A binder at this site had to cover a helical surface of mixed chemistry. On the target, an MbcA/ParS/Xre antitoxin family protein from Oceanospirillales, aliphatic side chains lay among amide, hydroxyl and charged groups, and burying the former risked leaving the latter without water or a hydrogen-bond partner. All structures here were predicted, and every verdict on binding was computed from those models rather than measured.

The target sequence was: MTSTNAREVPDEALVLGTAIANLRPLLDLTHAELHKIIGRDRKTIARSGIEPASPSGQLATLLIRVYRSAHVLMGDDNGVIHWLNTRNKAFGRQPKELLFTTQGLVSVVSYLDAHRGKV

The starting binder, a nanobody (VHH), was: QVQLVQSGGGLVQAGGSLRLSCAASVRLSSIFVMGWYRQAPGKQRELVADINIRGITNYADSGKGRFTISRDNAKNTVYLQMNRLKPEDTAVYYCHAILISSGLNEAWGQGTQVTVSS

Folding the sequences together gives this model.
Amino acid sequence: MTSTNAREVPDEALVLGTAIANLRPLLDLTHAELHKIIGRDRKTIARSGIEPASPSGQLATLLIRVYRSAHVLMGDDNGVIHWLNTRNKAFGRQPKELLFTTQGLVSVVSYLDAHRGKV
Amino acid sequence: QVQLVQSGGGLVQAGGSLRLSCAASVRLSSIFVMGWYRQAPGKQRELVADINIRGITNYADSGKGRFTISRDNAKNTVYLQMNRLKPEDTAVYYCHAILISSGLNEAWGQGTQVTVSS
Repeated sequence: MTSTNAREVPDEALVLGTAIANLRPLLDLTHAELHKIIGRDRKTIARSGIEPASPSGQLATLLIRVYRSAHVLMGDDNGVIHWLNTRNKAFGRQPKELLFTTQGLVSVVSYLDAHRGKV
Repeated sequence: QVQLVQSGGGLVQAGGSLRLSCAASVRLSSIFVMGWYRQAPGKQRELVADINIRGITNYADSGKGRFTISRDNAKNTVYLQMNRLKPEDTAVYYCHAILISSGLNEAWGQGTQVTVSS
């Protein structure tokens, strides 16, 4: 962290914060919903980003993985939003409802990974 | 690796305008978010504006109402139109892109100097 030119490795916290702030509307999440999912409010994200190794950073990374894996399977953002808000027989509820606990979020990631042919 | 090539910038009088361009080596449809940061001497790099894959824009307060970010998918290029420039806008402006493929990946442009004289 002793060099500061433009070709250096970027600030990881700033990058993750930018990614998650831009992800929110793609999943049709409110600011309050995102705060509940990852445990960090929008003002703090804008000011300080999200350190990837932190609890909030790990949750944010999982949420990005949900989007990425769902987008691969569903083909577009409208398909992702529709899937999140439609009752899924495997869960007995809308997948979006599971995003609000750590266990639920991991379950959604695992489901999507299994359907992409990943373990 | 994604390449970002910047153009535009330079010296301009206060109140003037500049348009920065950033051409990507890949289709913009494969880039999750793209935009600009700037860094003035002795200051931390700060977000100026970005636009995501769905065309949703975000602006820092310092340039809100004066700066407009847009994209041209046919040219794989994102633009920052900067109007009513002030001396405090003087900085090196860096184009930035985030991709989410196998993980969170990023690329930076080479930087372009914007100098606003009084």

Residues are numbered sequentially along each chain, not by an antibody scheme. At the start, the binder's F32 in CDR1 lay against target A19, N22, L23, L26 and Y67. CDR2 covered target N22, P25 and L26 and made a salt bridge to D77, while CDR3 ran from target V15 to R68. Each design was made from, and compared with, the best one so far, called the baseline.

The first design, F32W+D50S, was predicted to outperform the starting binder by a wide margin. In CDR1, tryptophan kept the phenylalanine's contacts and also reached target I64, which the binder's I100 gave up. In CDR2, an aspartate that had only grazed target T18 and N22 became a serine hydrogen-bonded to N22. A larger ring plausibly filled the hydrophobic patch better, and a neutral hydroxyl is cheaper to bury than a carboxylate, but the two contributions could not be separated. Both edits entered the baseline.

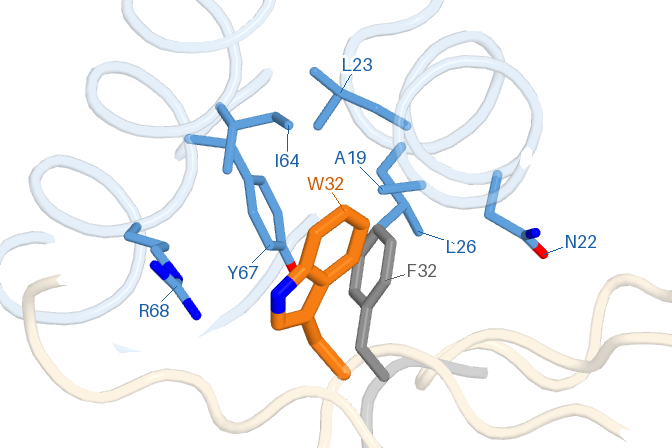
F32W is shown with target A19, N22, L23, L26, I64, Y67 and R68, with the old side chain gray, the new one orange and target residues blue. In every panel, a dashed line is a polar contact in that particular model; some don't hold up in repeat predictions, and the text doesn't count them.

With I51T+E106R, the models showed much looser binding. Position 51 in CDR2 brushed target N22 as either residue, and the charge reversal in CDR3 traded a marginal contact with target V15 for one with E12. The binder's W32 stopped packing on target N22, but such small shifts hardly explained the loss. Since position 51 usually faces a nanobody's core, threonine may have supported the loop less well.

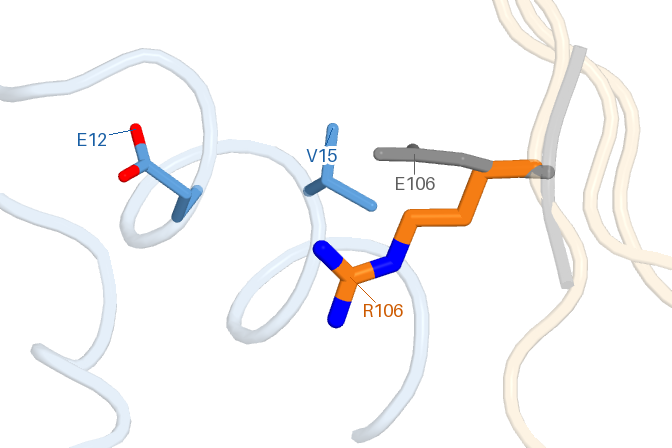
E106R is shown with target E12 and V15.

Introduced into CDR3, I100V+N105I was a large setback for predicted binding. The backbone of the binder's I100 had hydrogen-bonded to target R68, which N105 also just reached. The design could not be placed reliably on the target, so its new contacts were unknown. An altered loop shape was one possible cause.

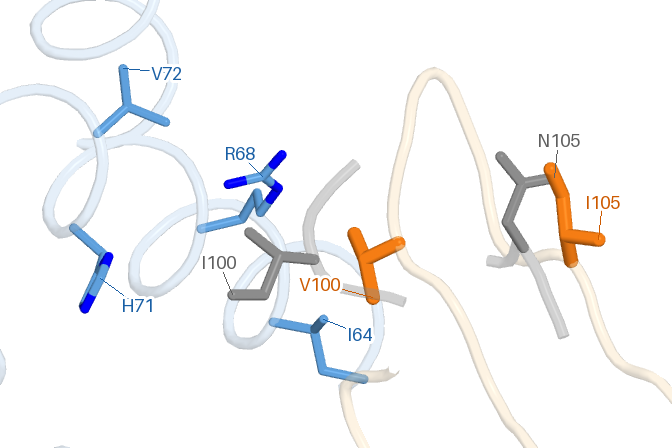
I100V and N105I are shown with target I64, R68, H71 and V72.

The CDR3 pair S101A+L104E outperformed the baseline in the predictions. Alanine kept the hydrogen bond to target R68, as a main-chain bond needs no serine hydroxyl. The binder's L104 had by now only skimmed R68, and the glutamate found no persistent partner. No new contact accounted for the gain, though exchanging a little-used leucine for a solvent-friendly residue may have helped. Both edits were carried forward.

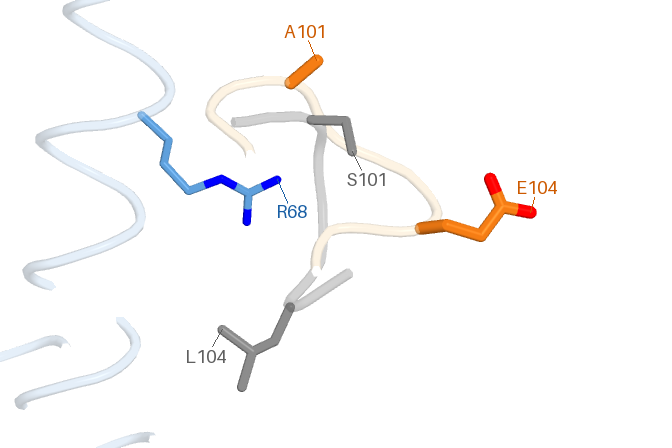
S101A and L104E are shown with target R68.

Adding I98M+G103I, also in CDR3, gave tighter modelled binding. The binder's I98 had been only in glancing contact with target V15 and A19, whereas methionine settled against T18 and A19, perhaps because an unbranched, flexible chain could follow the helix surface. Position 103 had no consistent contact before or after, although replacing glycine could have stiffened the loop. The backbone bond to target R68 passed from the binder's A101 to S102. The pair joined the baseline.

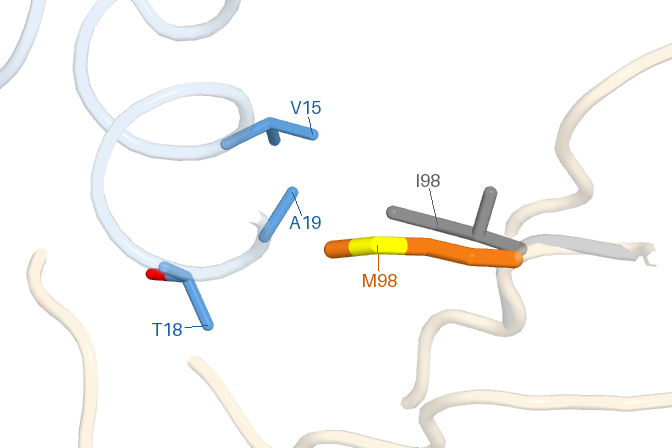
I98M is shown with target V15, T18 and A19.

S50E+N58Y was a severe setback for expected binding. Both original CDR2 residues had hydrogen-bonded to target N22, and the design yielded no trustworthy complex. Putting a long acid and a bulky ring in their place probably disturbed the close polar fit around that amide.

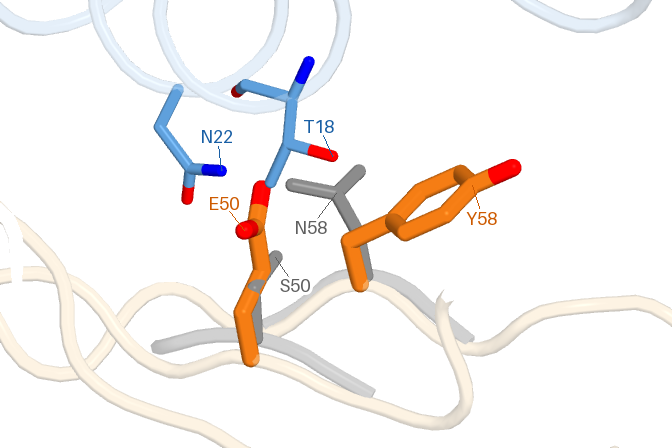
S50E and N58Y, laid onto the baseline's pose, are shown with target T18 and N22.

The set S50L+E106K was computed to fall far short of the baseline. Leucine packed on target T18 and N22 but could not replace the serine's hydrogen bond, and the binder's N52 also lost its bond to the N22 backbone. Lysine in CDR3 gave up a faint contact with target V15. Burying an amide against hydrocarbon was a likely cost, but this was also another unfavorable design with a positive charge at binder position 106.

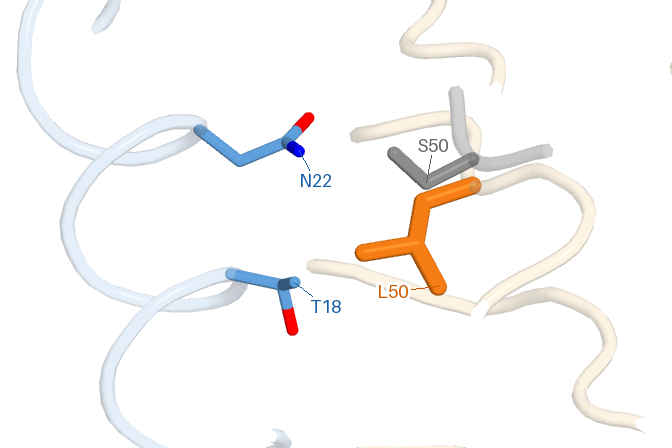
S50L is shown with target T18 and N22.

When R54S+N105E was introduced, predicted binding weakened sharply. The binder's R54 in CDR2 had hydrogen-bonded to the backbone of target P25 and lain against L26. Serine bonded to target D77 instead, and the glutamate in CDR3 made no lasting contact, even with target R68 nearby. The binder also lost the bond from N58 to target N22 and the salt bridge from framework R45 to target D11, suggesting a shift across the interface.

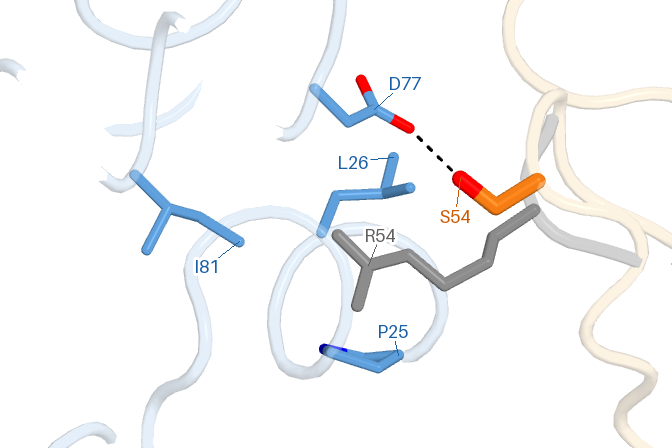
R54S is shown with target P25, L26, D77 and I81.

I56N+I100Y was a setback for modelled binding. Asparagine in CDR2 still rested on target P25, though an amide is a less natural partner for a proline ring. In CDR3, isoleucine had packed on target H71 and bonded through its backbone to R68. Tyrosine kept neither contact, and the neighboring L99 lost its own backbone bond to R68, so the ring may have displaced this stretch of the loop.

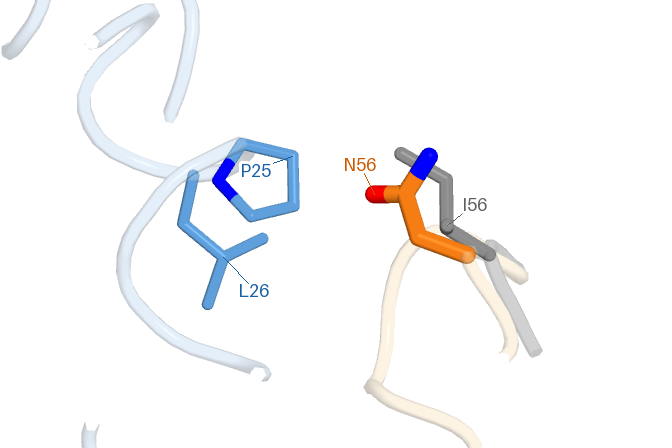
I56N is shown with target P25 and L26.

The CDR2 pair S50N+I56Y was predicted to underperform the baseline. Asparagine preserved the hydrogen bond to target N22, and tyrosine the packing on P25. However, the binder's N52 no longer packed on target N22, nor H96 on V15. The larger side chains may have kept their own partners at the expense of the surrounding fit.

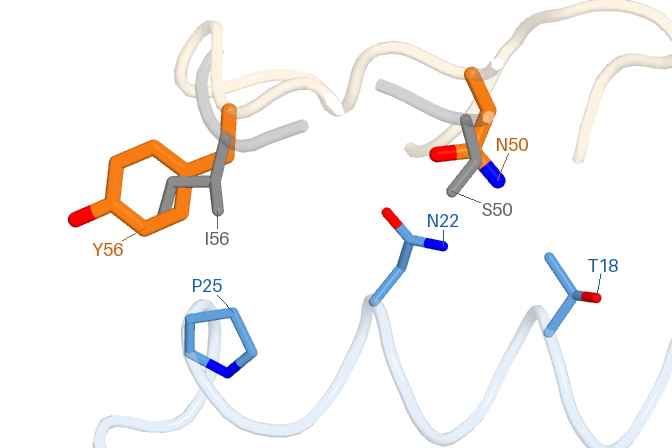
S50N and I56Y are shown with target T18, N22 and P25.

With W32I+N52F, expected binding became far looser, and no dependable pose emerged. The binder's W32 had spanned target A19, L23, L26, I64 and Y67, an area that isoleucine was presumably too small to cover. N52 had packed on target N22 and L26 and hydrogen-bonded to the N22 backbone, a bond that a phenyl ring cannot supply. Either loss might have sufficed.

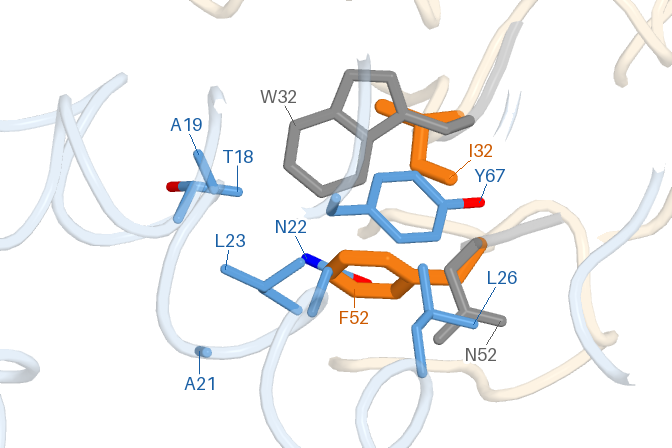
W32I and N52F, laid onto the baseline's pose, are shown with target T18, A19, A21, N22, L23, L26 and Y67.

N52M+L99W dealt predicted binding a heavy setback and left the binder's placement uncertain. Methionine, like phenylalanine, removed the CDR2 amide that had bonded to the backbone of target N22. In CDR3, tryptophan added bulk where the main chain had bonded to target R68. The two designs together suggested a need for a small polar residue at position 52, although neither changed it alone.

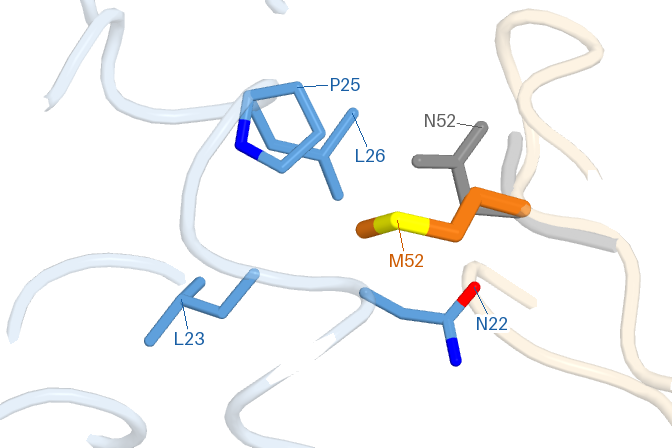
N52M, laid onto the baseline's pose, is shown with target N22, L23, P25 and L26.

I51N+I56T ranked far below the baseline in the computation, with no credible bound arrangement. The binder's I51 had scarcely met target N22, while I56 had packed on P25. Both edits made CDR2 more polar. As with I51T, the slight target contact at position 51 suggested that any harm there came through the loop's own structure.

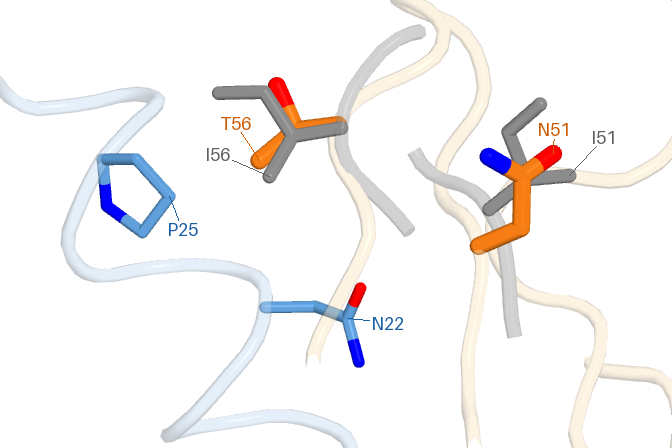
I51N and I56T are shown with target N22 and P25.

Introducing H96W+I100L into CDR3 loosened modelled binding. Tryptophan retained the histidine's contact with target V15 and extended to T18, while the binder's M98 lost its packing on T18. Leucine kept both the contact with target H71 and the backbone bond to R68, and added Y67. The new contacts did not explain the decline, though competition for space at target T18 was possible.

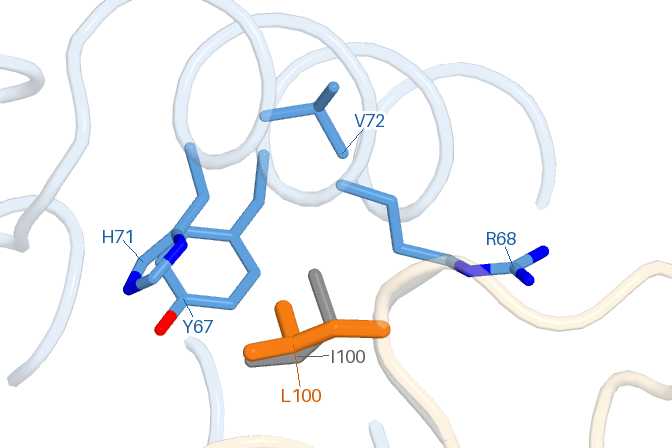
I100L is shown with target Y67, R68, H71 and V72.

The CDR3 edits H96Y+A101Q were a major setback for computed binding. Tyrosine failed to hold the histidine's contact with target V15. Alanine had lightly brushed target R68, V72 and R116, and glutamine packed on V72. That contact and a new hydrogen bond from the binder's N105 to target R68 evidently did not compensate.

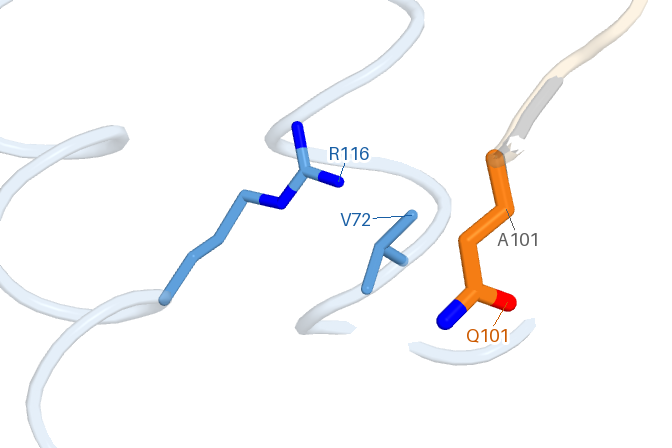
A101Q is shown with target V72 and R116.

A101Q+S102Y was predicted to roughly match the baseline, which was retained. Glutamine only grazed target V72, and tyrosine kept the serine's backbone bond to R68, consistent with an interaction that depended little on the side chain. Because A101Q was tolerated here, H96Y was the likelier cause of the preceding loss, unless S102Y had masked a cost.

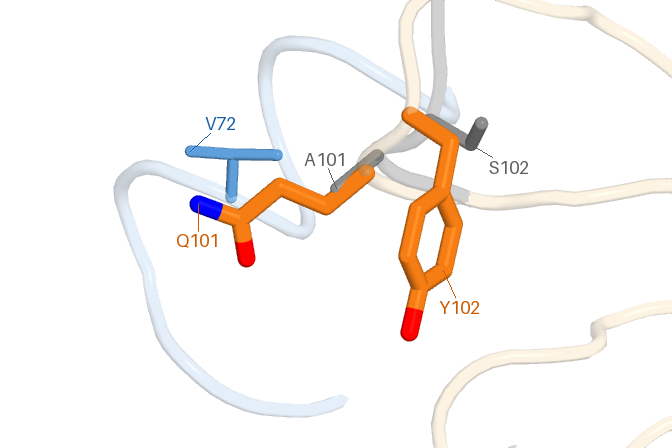
A101Q and S102Y are shown with target V72.

The best design overall carried F32W+D50S+I98M+S101A+G103I+L104E. It was predicted to bind far better than the starting nanobody, with a confidently modelled interface.

Its sequence was: QVQLVQSGGGLVQAGGSLRLSCAASVRLSSIWVMGWYRQAPGKQRELVASINIRGITNYADSGKGRFTISRDNAKNTVYLQMNRLKPEDTAVYYCHAMLIASIENEAWGQGTQVTVSS

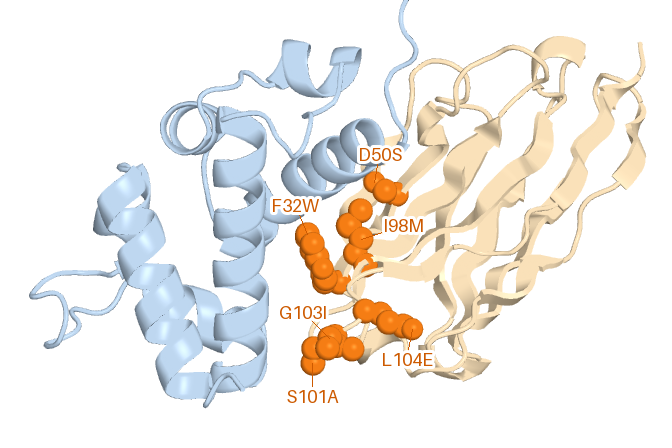
The whole final complex is shown with the target pale blue, the binder pale orange and side chains that differ from the start as orange spheres.

Because the edits came in pairs, preferences at single positions remained inferences. The predictions favored a large aromatic residue at binder position 32, covering target A19, L23, L26, I64 and Y67, beside compact hydrogen-bonding residues (S50, N52 and N58) around target N22. They favored the binder's R54 and I56 at target P25, H96 against target V15, and a flexible hydrophobic chain at position 98 over target T18 and A19. Target R68 was met by the CDR3 backbone at positions 99, 100 and 102, with isoleucine at 100 resting on target H71. The framework extended the interface, with Y37 bonding to target T18, Q44 to the V9 backbone and R45 to D11.

Binder positions 101 and 102 appeared to accept larger side chains. The predictions disfavored designs with bulky, acidic or nonpolar replacements around target N22, polar residues at binder positions 51 and 56, larger rings at 96, substitutes for I100 or N105, or a positive charge at 106. Added contacts were seldom enough when they came at the cost of the existing fit.